# Tuning a nanobody against a receiver domain protein

The target was the cyclic-phosphate processing Receiver domain-containing protein from Oscillospiraceae.

Target sequence: MKLFLDDIRNEPSGYVLVRSFEDCIFELGTKDYDTVSLDYSLGERFTGLDVLKWMVRNNKFPKSLNIHSTHSYGRSEMAYYIHTHFPKGYLFTMGAAK

Starting nanobody sequence: QVQLQESGGGLVQAGGSLRLSCAASGSGFSIVIMGWYRQAPGKQRELLASINEDGYTRYADSVKDRFTISRDNAKNTVYLQINSLKPEDTAVYYCNSLSLDSGNLAVFYWGQGTQVTVSS

In silico complex, binder last:
Amino acid sequence: MKLFLDDIRNEPSGYVLVRSFEDCIFELGTKDYDTVSLDYSLGERFTGLDVLKWMVRNNKFPKSLNIHSTHSYGRSEMAYYIHTHFPKGYLFTMGAAK
Amino acid sequence: QVQLQESGGGLVQAGGSLRLSCAASGSGFSIVIMGWYRQAPGKQRELLASINEDGYTRYADSVKDRFTISRDNAKNTVYLQINSLKPEDTAVYYCNSLSLDSGNLAVFYWGQGTQVTVSS
């Protein structure tokens, strides 16, 4: 299954869409997603970075992680968080979700 | 692939300054972030500063008053100005990049490091 978190944009073909932090972590906590694509800005106090923090806290890491945000600060923060706190050698992509 | 070459290290007196340089070269990639780390003997490697493609900077709290990262996009080079140096700043300083390959895979590259030694 593929999960796409974006508060405004629609998902690419084959993705389940969630539009909030809470809905995203509910889906991640209750279903097996092998592919996850995250935005940074969600129009709320939580961001895509908070989803990454949830993944670390719960020891749940997708096989394929993409950051599709174009928010320059936000994507930099998410990338450094993955590098610092995710399992060593964890691979991720940055760009349009495929 | 990305190759990173650090320069500008050396021996300096306490209170002195150095400017470290990191030149990036290679093809088939786009650089998203460049940064500086250091590792002192017997310690873990620590992030000091980074700069992204839009010029946003990040600093470790321990150095933000003394260190300044900057970038020259025309030369594909980043600099670390390190001022008011203390003996505890003695370490190998490493350049690092986060780059995207043609498939948008995020890849971290490391330089070989440059030694900074601060004497009292």

All structures and binding effects described here came from computation, not measurement.

## CDR2 and the CDR3 backbone pairing

The first round tried Y56R in the binder's CDR2 loop, where Tyr56 (numbered sequentially along the chain) rested against the target's Tyr73. With this mutation, predicted affinity fell below that of the starting design, which remained the reference, the best design so far. The variant could not be placed reliably on the target. A flexible, charged arginine was probably a poor substitute for one aromatic ring lying against another.

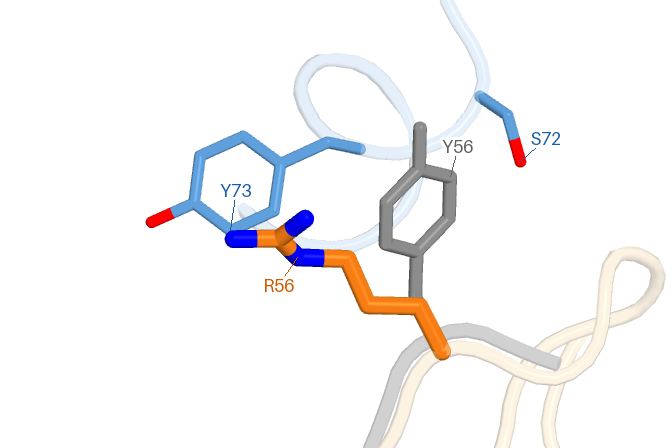
Y56R laid onto the reference pose near target Ser72 and Tyr73, with the old side chain gray, the new one orange and target residues blue. Dashes in these pictures mark polar contacts in a single prediction; the text follows the consensus of the predictions, so the two can differ.

Next came A106G in CDR3. The binder's Ala106 touched the target's Phe92, and their backbones shared a hydrogen bond. In a word, the prediction was worse, and no dependable bound structure emerged. Glycine can make the same backbone bond, so the likely costs were the missing methyl group and a floppier loop.

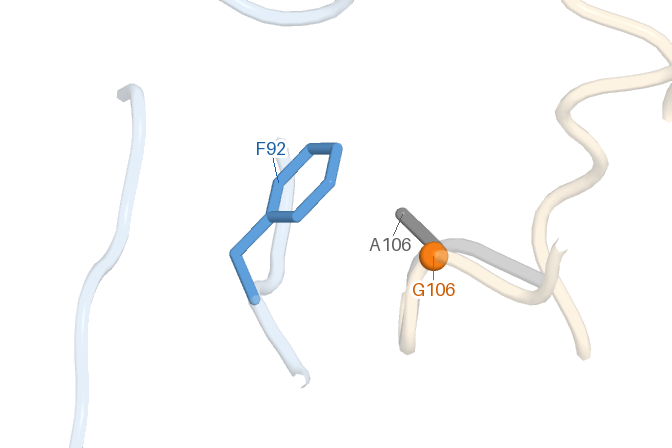
A106G beside the target's Phe92.

N52I replaced a CDR2 asparagine that hydrogen-bonded to the target's Ser72 and Ser76, including the Ser72 backbone. As a variant of the reference, it was predicted to bind about equally well, and it was not kept. Isoleucine leaned on Ser72 instead, while the binder's Asp54 stopped packing there. The new nonpolar contact may have roughly offset what was lost.

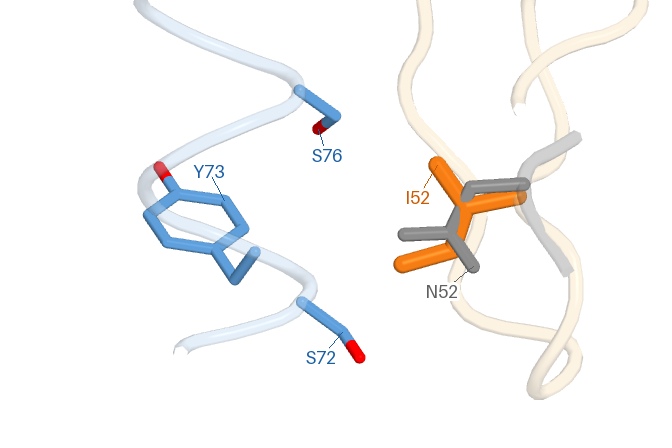
N52I among target residues Ser72, Tyr73 and Ser76.

Y56M exchanged the binder ring that met the target's Tyr73 for methionine. With the reference as the baseline, it lowered computed affinity. The binding arrangement was uncertain, but since both arginine and methionine fell short, this position seemed to need something of tyrosine's flat, rigid shape.

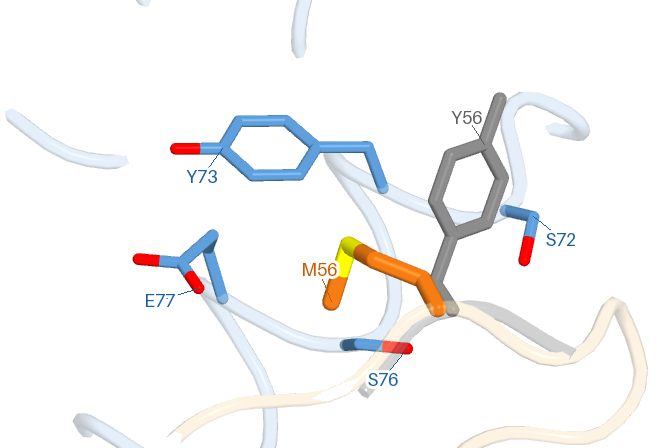
Y56M with the target's Ser72, Tyr73, Ser76 and Glu77.

R58I removed a CDR2 arginine that formed a salt bridge with the target's Glu77. Introducing it raised predicted binding greatly, and the variant became the reference. Ile58 only grazed the target's Ser76 and Glu77, so its contacts did not explain the size of the gain. Perhaps the salt bridge had been worth less than the cost of immobilizing a long side chain and stripping water from its charge.

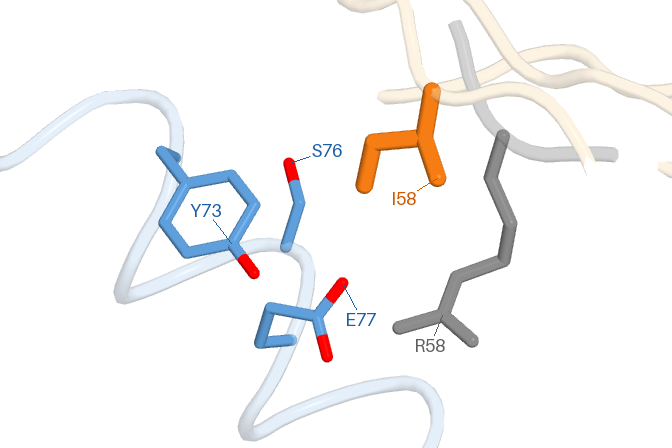
R58I near the target's Tyr73, Ser76 and Glu77.

## CDR3 against His83 and the target loop

With R58I in place, F108N changed a CDR3 phenylalanine that lay against the target's His83 and Phe92. The change hurt modelled binding. Asn108 hydrogen-bonded to His83, but the ring's packing was gone, and the binder's Ile33 and Ser50 lost contact with the target's Tyr80. The new bond apparently did not make up the difference.

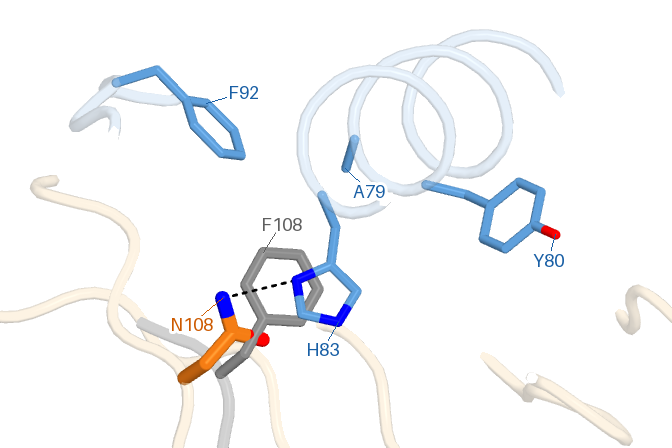
F108N with target residues Ala79, Tyr80, His83 and Phe92.

F108S took the same ring away from the target's His83 and Phe92, this time leaving serine. The one-word summary of this prediction was neutral, and the reference stayed. Ser108 scarcely reached His83, and the same Tyr80 contacts disappeared, but the binder's Leu98 now met the target's Ala79. That repacking may have compensated in a way that asparagine had not allowed.

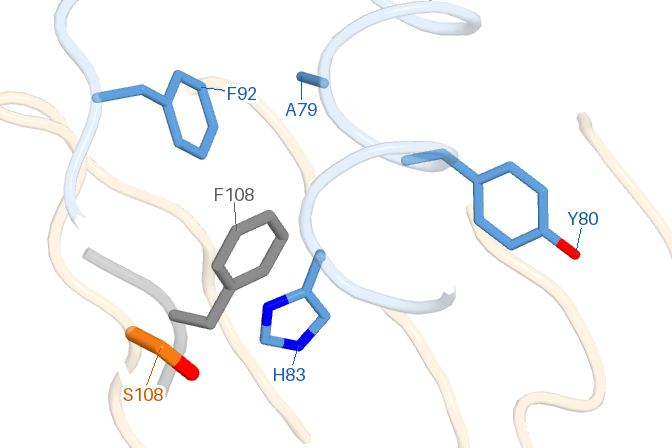
F108S amid the target's Ala79, Tyr80, His83 and Phe92.

A106I put a branched side chain on the binder residue whose backbone paired with the target's Phe92. This variant was predicted to be a far weaker binder than the reference, and it gave no trustworthy complex. Paired backbones hold two chains close together, so isoleucine probably had too little room.

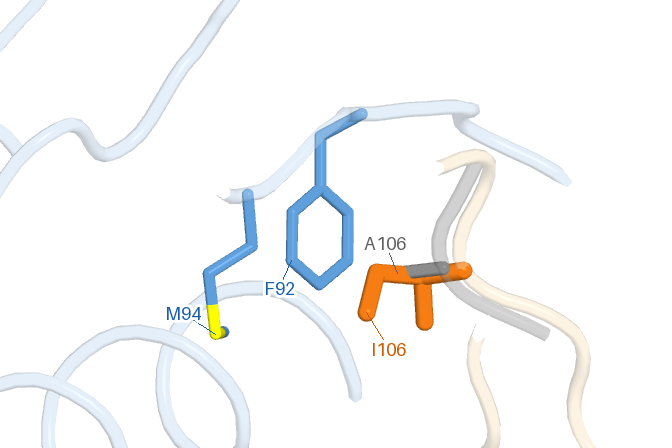
A106I next to the target's Phe92 and Met94.

Next door, L105F enlarged a binder leucine that sat against the target's Leu91. It kept expected affinity near baseline and was not carried forward. Phe105 reached both Leu91 and Thr93 on the target, while the binder's Ser50 slipped away from target Tyr80. There seemed to be space for a larger hydrophobic group, but no net reward.

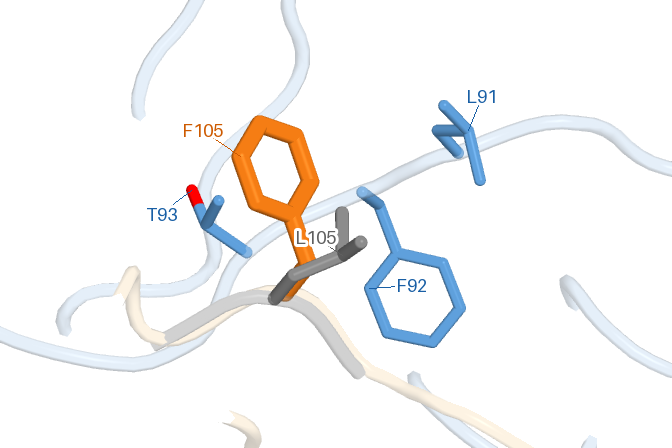
L105F alongside target residues Leu91, Phe92 and Thr93.

G103P altered a CDR3 glycine that only brushed the target's Thr93. Introducing it lowered predicted binding. Pro103 made no lasting contact with the target, but there had been little to lose. More likely, proline's restricted backbone disfavored the loop shape that positioned the following residues.

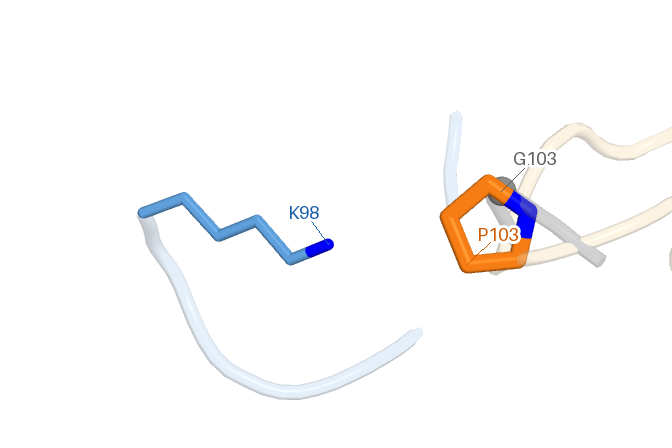
G103P shown with the target's Lys98.

L105A trimmed the binder leucine that touched the target's Leu91. This change weakened computed binding. Ala105 merely skimmed the target's Phe92 and Thr93, although the binder's Tyr56 gained contact with target Ser72. Taken with the phenylalanine result, this suggested that position 105 needed enough bulk to reach Leu91.

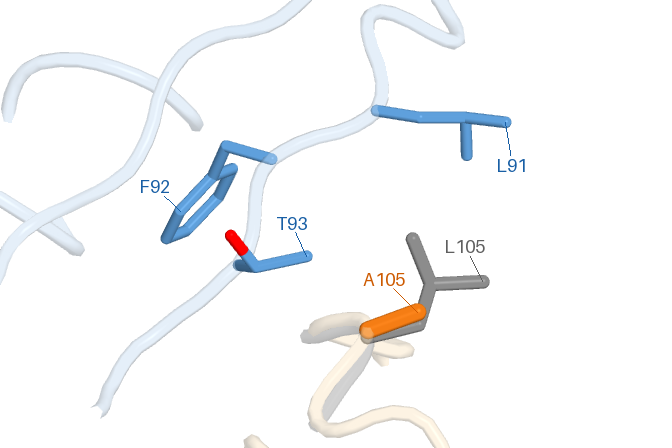
L105A near the target's Leu91, Phe92 and Thr93.

## CDR1 and CDR2 along the target helix

E53S replaced the CDR2 glutamate that formed a salt bridge with the target's Arg75. Once the binder was modified this way, its predicted affinity fell. Ser53 found no stable partner on the target, presumably because it was short and uncharged. Unlike the charge pair at binder position 58, this one appeared to earn its place.

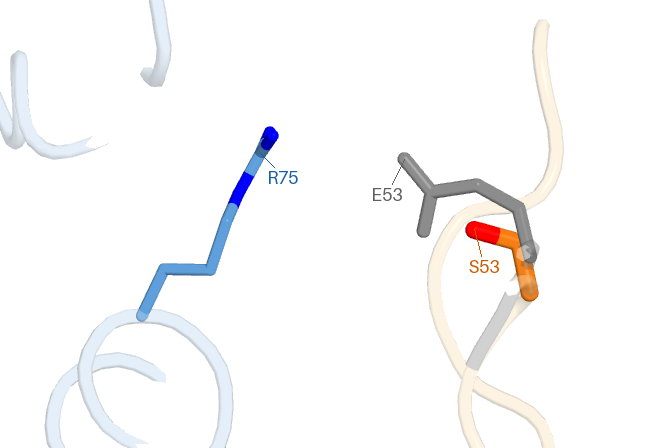
E53S and the target's Arg75.

In CDR1, I33A shortened an isoleucine that pressed on the target's Ser76 and Tyr80. In a word, the prediction was better, and R58I+I33A became the reference. Ala33 still touched Tyr80. Elsewhere, the binder's Leu98 gained packing against target Ala79 and Tyr80, as did its Tyr56 against target Ser72. The smaller side chain may have let the surrounding loops settle closer to the helix.

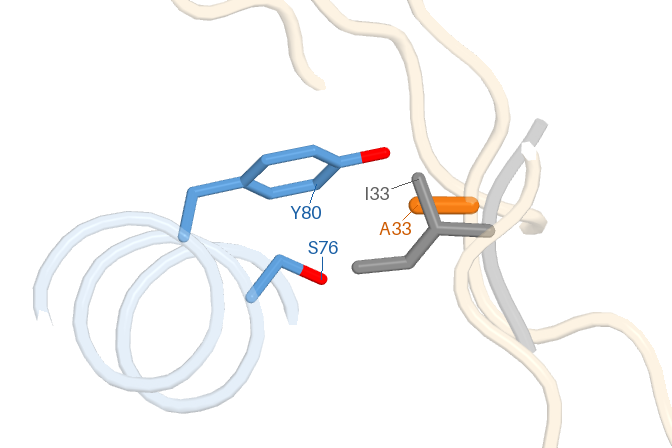
I33A beside the target's Ser76 and Tyr80.

## The surface around Tyr80 and Phe92

F108Y added a hydroxyl to the binder's Phe108, which by now nestled among the target's Ala79, Tyr80, His83 and Phe92. As a variant of the new reference, it was a far weaker binder in the prediction. Tyr108 hydrogen-bonded to the Ala79 backbone but packed only against His83. Target Tyr80 also lost its contacts with the binder's Ala33 and Ser50 and its hydrogen bond to Asn96. Accommodating the hydroxyl probably shifted the ring and disturbed the whole patch.

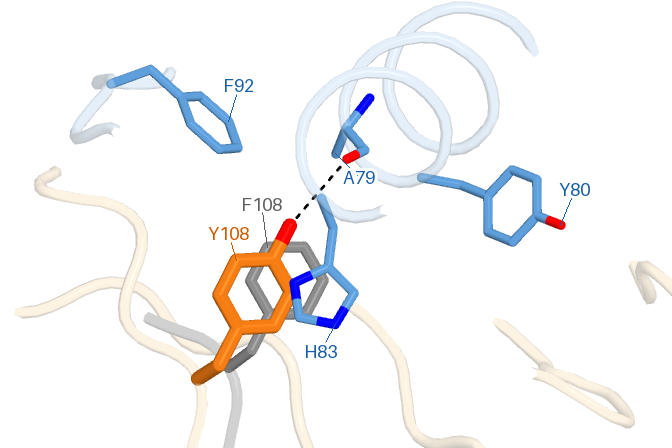
F108Y among target residues Ala79, Tyr80, His83 and Phe92.

A106L enlarged the binder's Ala106, which now touched the target's Met94 as well as its backbone partner Phe92. Against the reference, it sharply lowered modelled affinity, and no reliable bound arrangement was found. With glycine worse and both isoleucine and leucine far worse, the space looked suited to a methyl group.

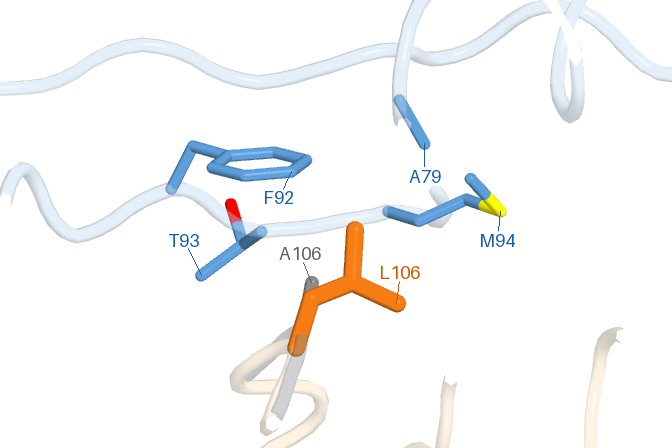
A106L with the target's Ala79, Phe92, Thr93 and Met94.

F108N was then tried on the reference containing I33A, removing the ring from among target Ala79, Tyr80, His83 and Phe92. Introducing it here cut predicted binding steeply. Asn108 touched and hydrogen-bonded to His83, and the binder's Tyr37 gained a bond there too, but its Leu98 and Ala106 both lost target Met94. The penalty was larger than before, plausibly because the ring had become more thoroughly packed.

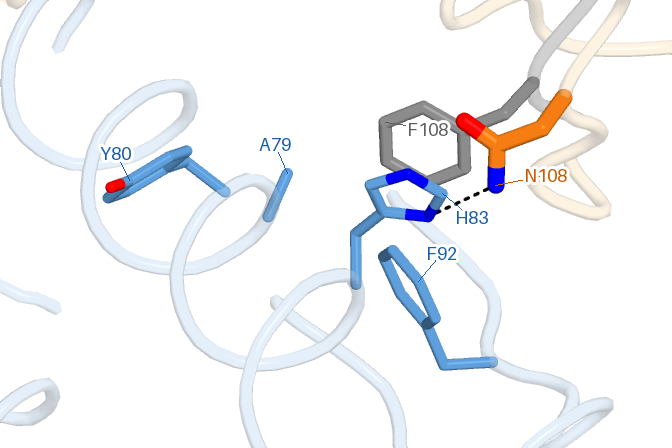
F108N in the I33A background, with target Ala79, Tyr80, His83 and Phe92.

S50I swapped a small, polar CDR2 residue lying against the target's Tyr80 for isoleucine. The change helped computed binding greatly, making R58I+I33A+S50I the reference. Ile50 kept the Tyr80 contact, the binder's Tyr37 gained packing and a hydrogen bond with target Thr84, and its Asn96 bonded to target His83. In exchange, binder Ala33 left Tyr80, and Leu98 left target Ala79 and Met94. Isoleucine likely offered the aromatic ring a better nonpolar surface, and the shifted contacts may have contributed.

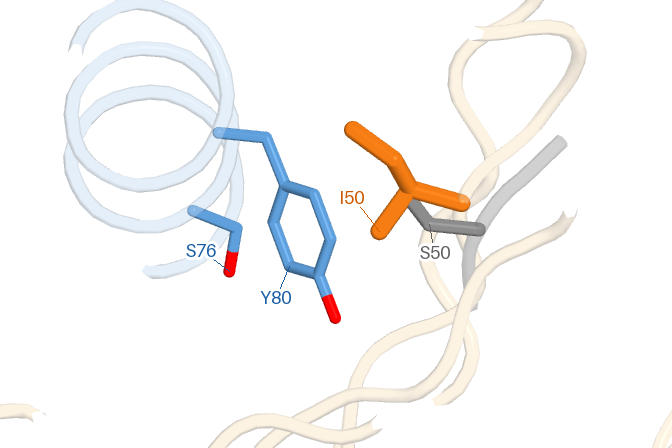
S50I near the target's Ser76 and Tyr80.

L98R placed a charge in CDR3 where the binder's Leu98 rested on the target's Tyr80. With this modification, predicted affinity fell a long way, and the reference stood. The complex was too uncertain to read contacts from, but a long, charged side chain was probably hard to bury in this largely nonpolar patch.

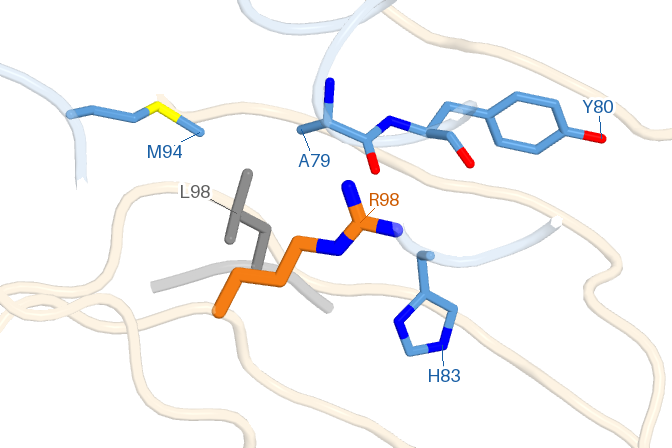
L98R with target residues Ala79, Tyr80, His83 and Met94.

## The whole interface

The best design overall was I33A+S50I+R58I. It was predicted to bind far better than the starting nanobody, and its interface was modelled with confidence.

Final sequence: QVQLQESGGGLVQAGGSLRLSCAASGSGFSIVAMGWYRQAPGKQRELLAIINEDGYTIYADSVKDRFTISRDNAKNTVYLQINSLKPEDTAVYYCNSLSLDSGNLAVFYWGQGTQVTVSS

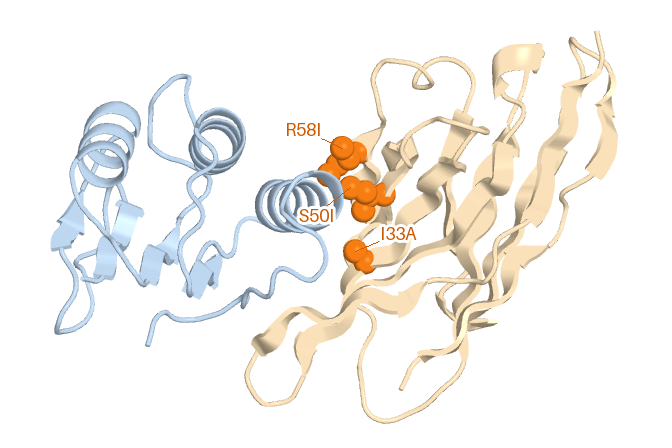
The final complex, with the target pale blue, the binder pale orange and side chains that differ from the start as orange spheres.

The predictions favored a close-fitting, mostly nonpolar surround for the target's Tyr80, supplied by the binder's Tyr37, Leu47, Ile50, Leu98 and Phe108, with Asn96 adding hydrogen bonds to target Tyr80 and His83. Isoleucine was preferred over serine at binder position 50, and alanine over isoleucine at 33. Arginine at 98 and asparagine or tyrosine at 108 were disfavored. Serine at 108 was tolerated, but was tried only before I33A.

Along the target helix near Tyr73, the predictions favored tyrosine at binder position 56 and isoleucine at 58, which ended up against target Tyr73 and Glu77. Position 52 accepted asparagine or isoleucine. Glutamate beat serine at 53, although its salt bridge was not among the final design's contacts.

At the target loop, the binder's Asn104 and Ala106 paired backbones with Met94 and Phe92, respectively. Here the predictions favored a flexible glycine at binder position 103, a sizeable hydrophobic residue at 105 and alanine at 106, where extra bulk was the clearest thing to avoid.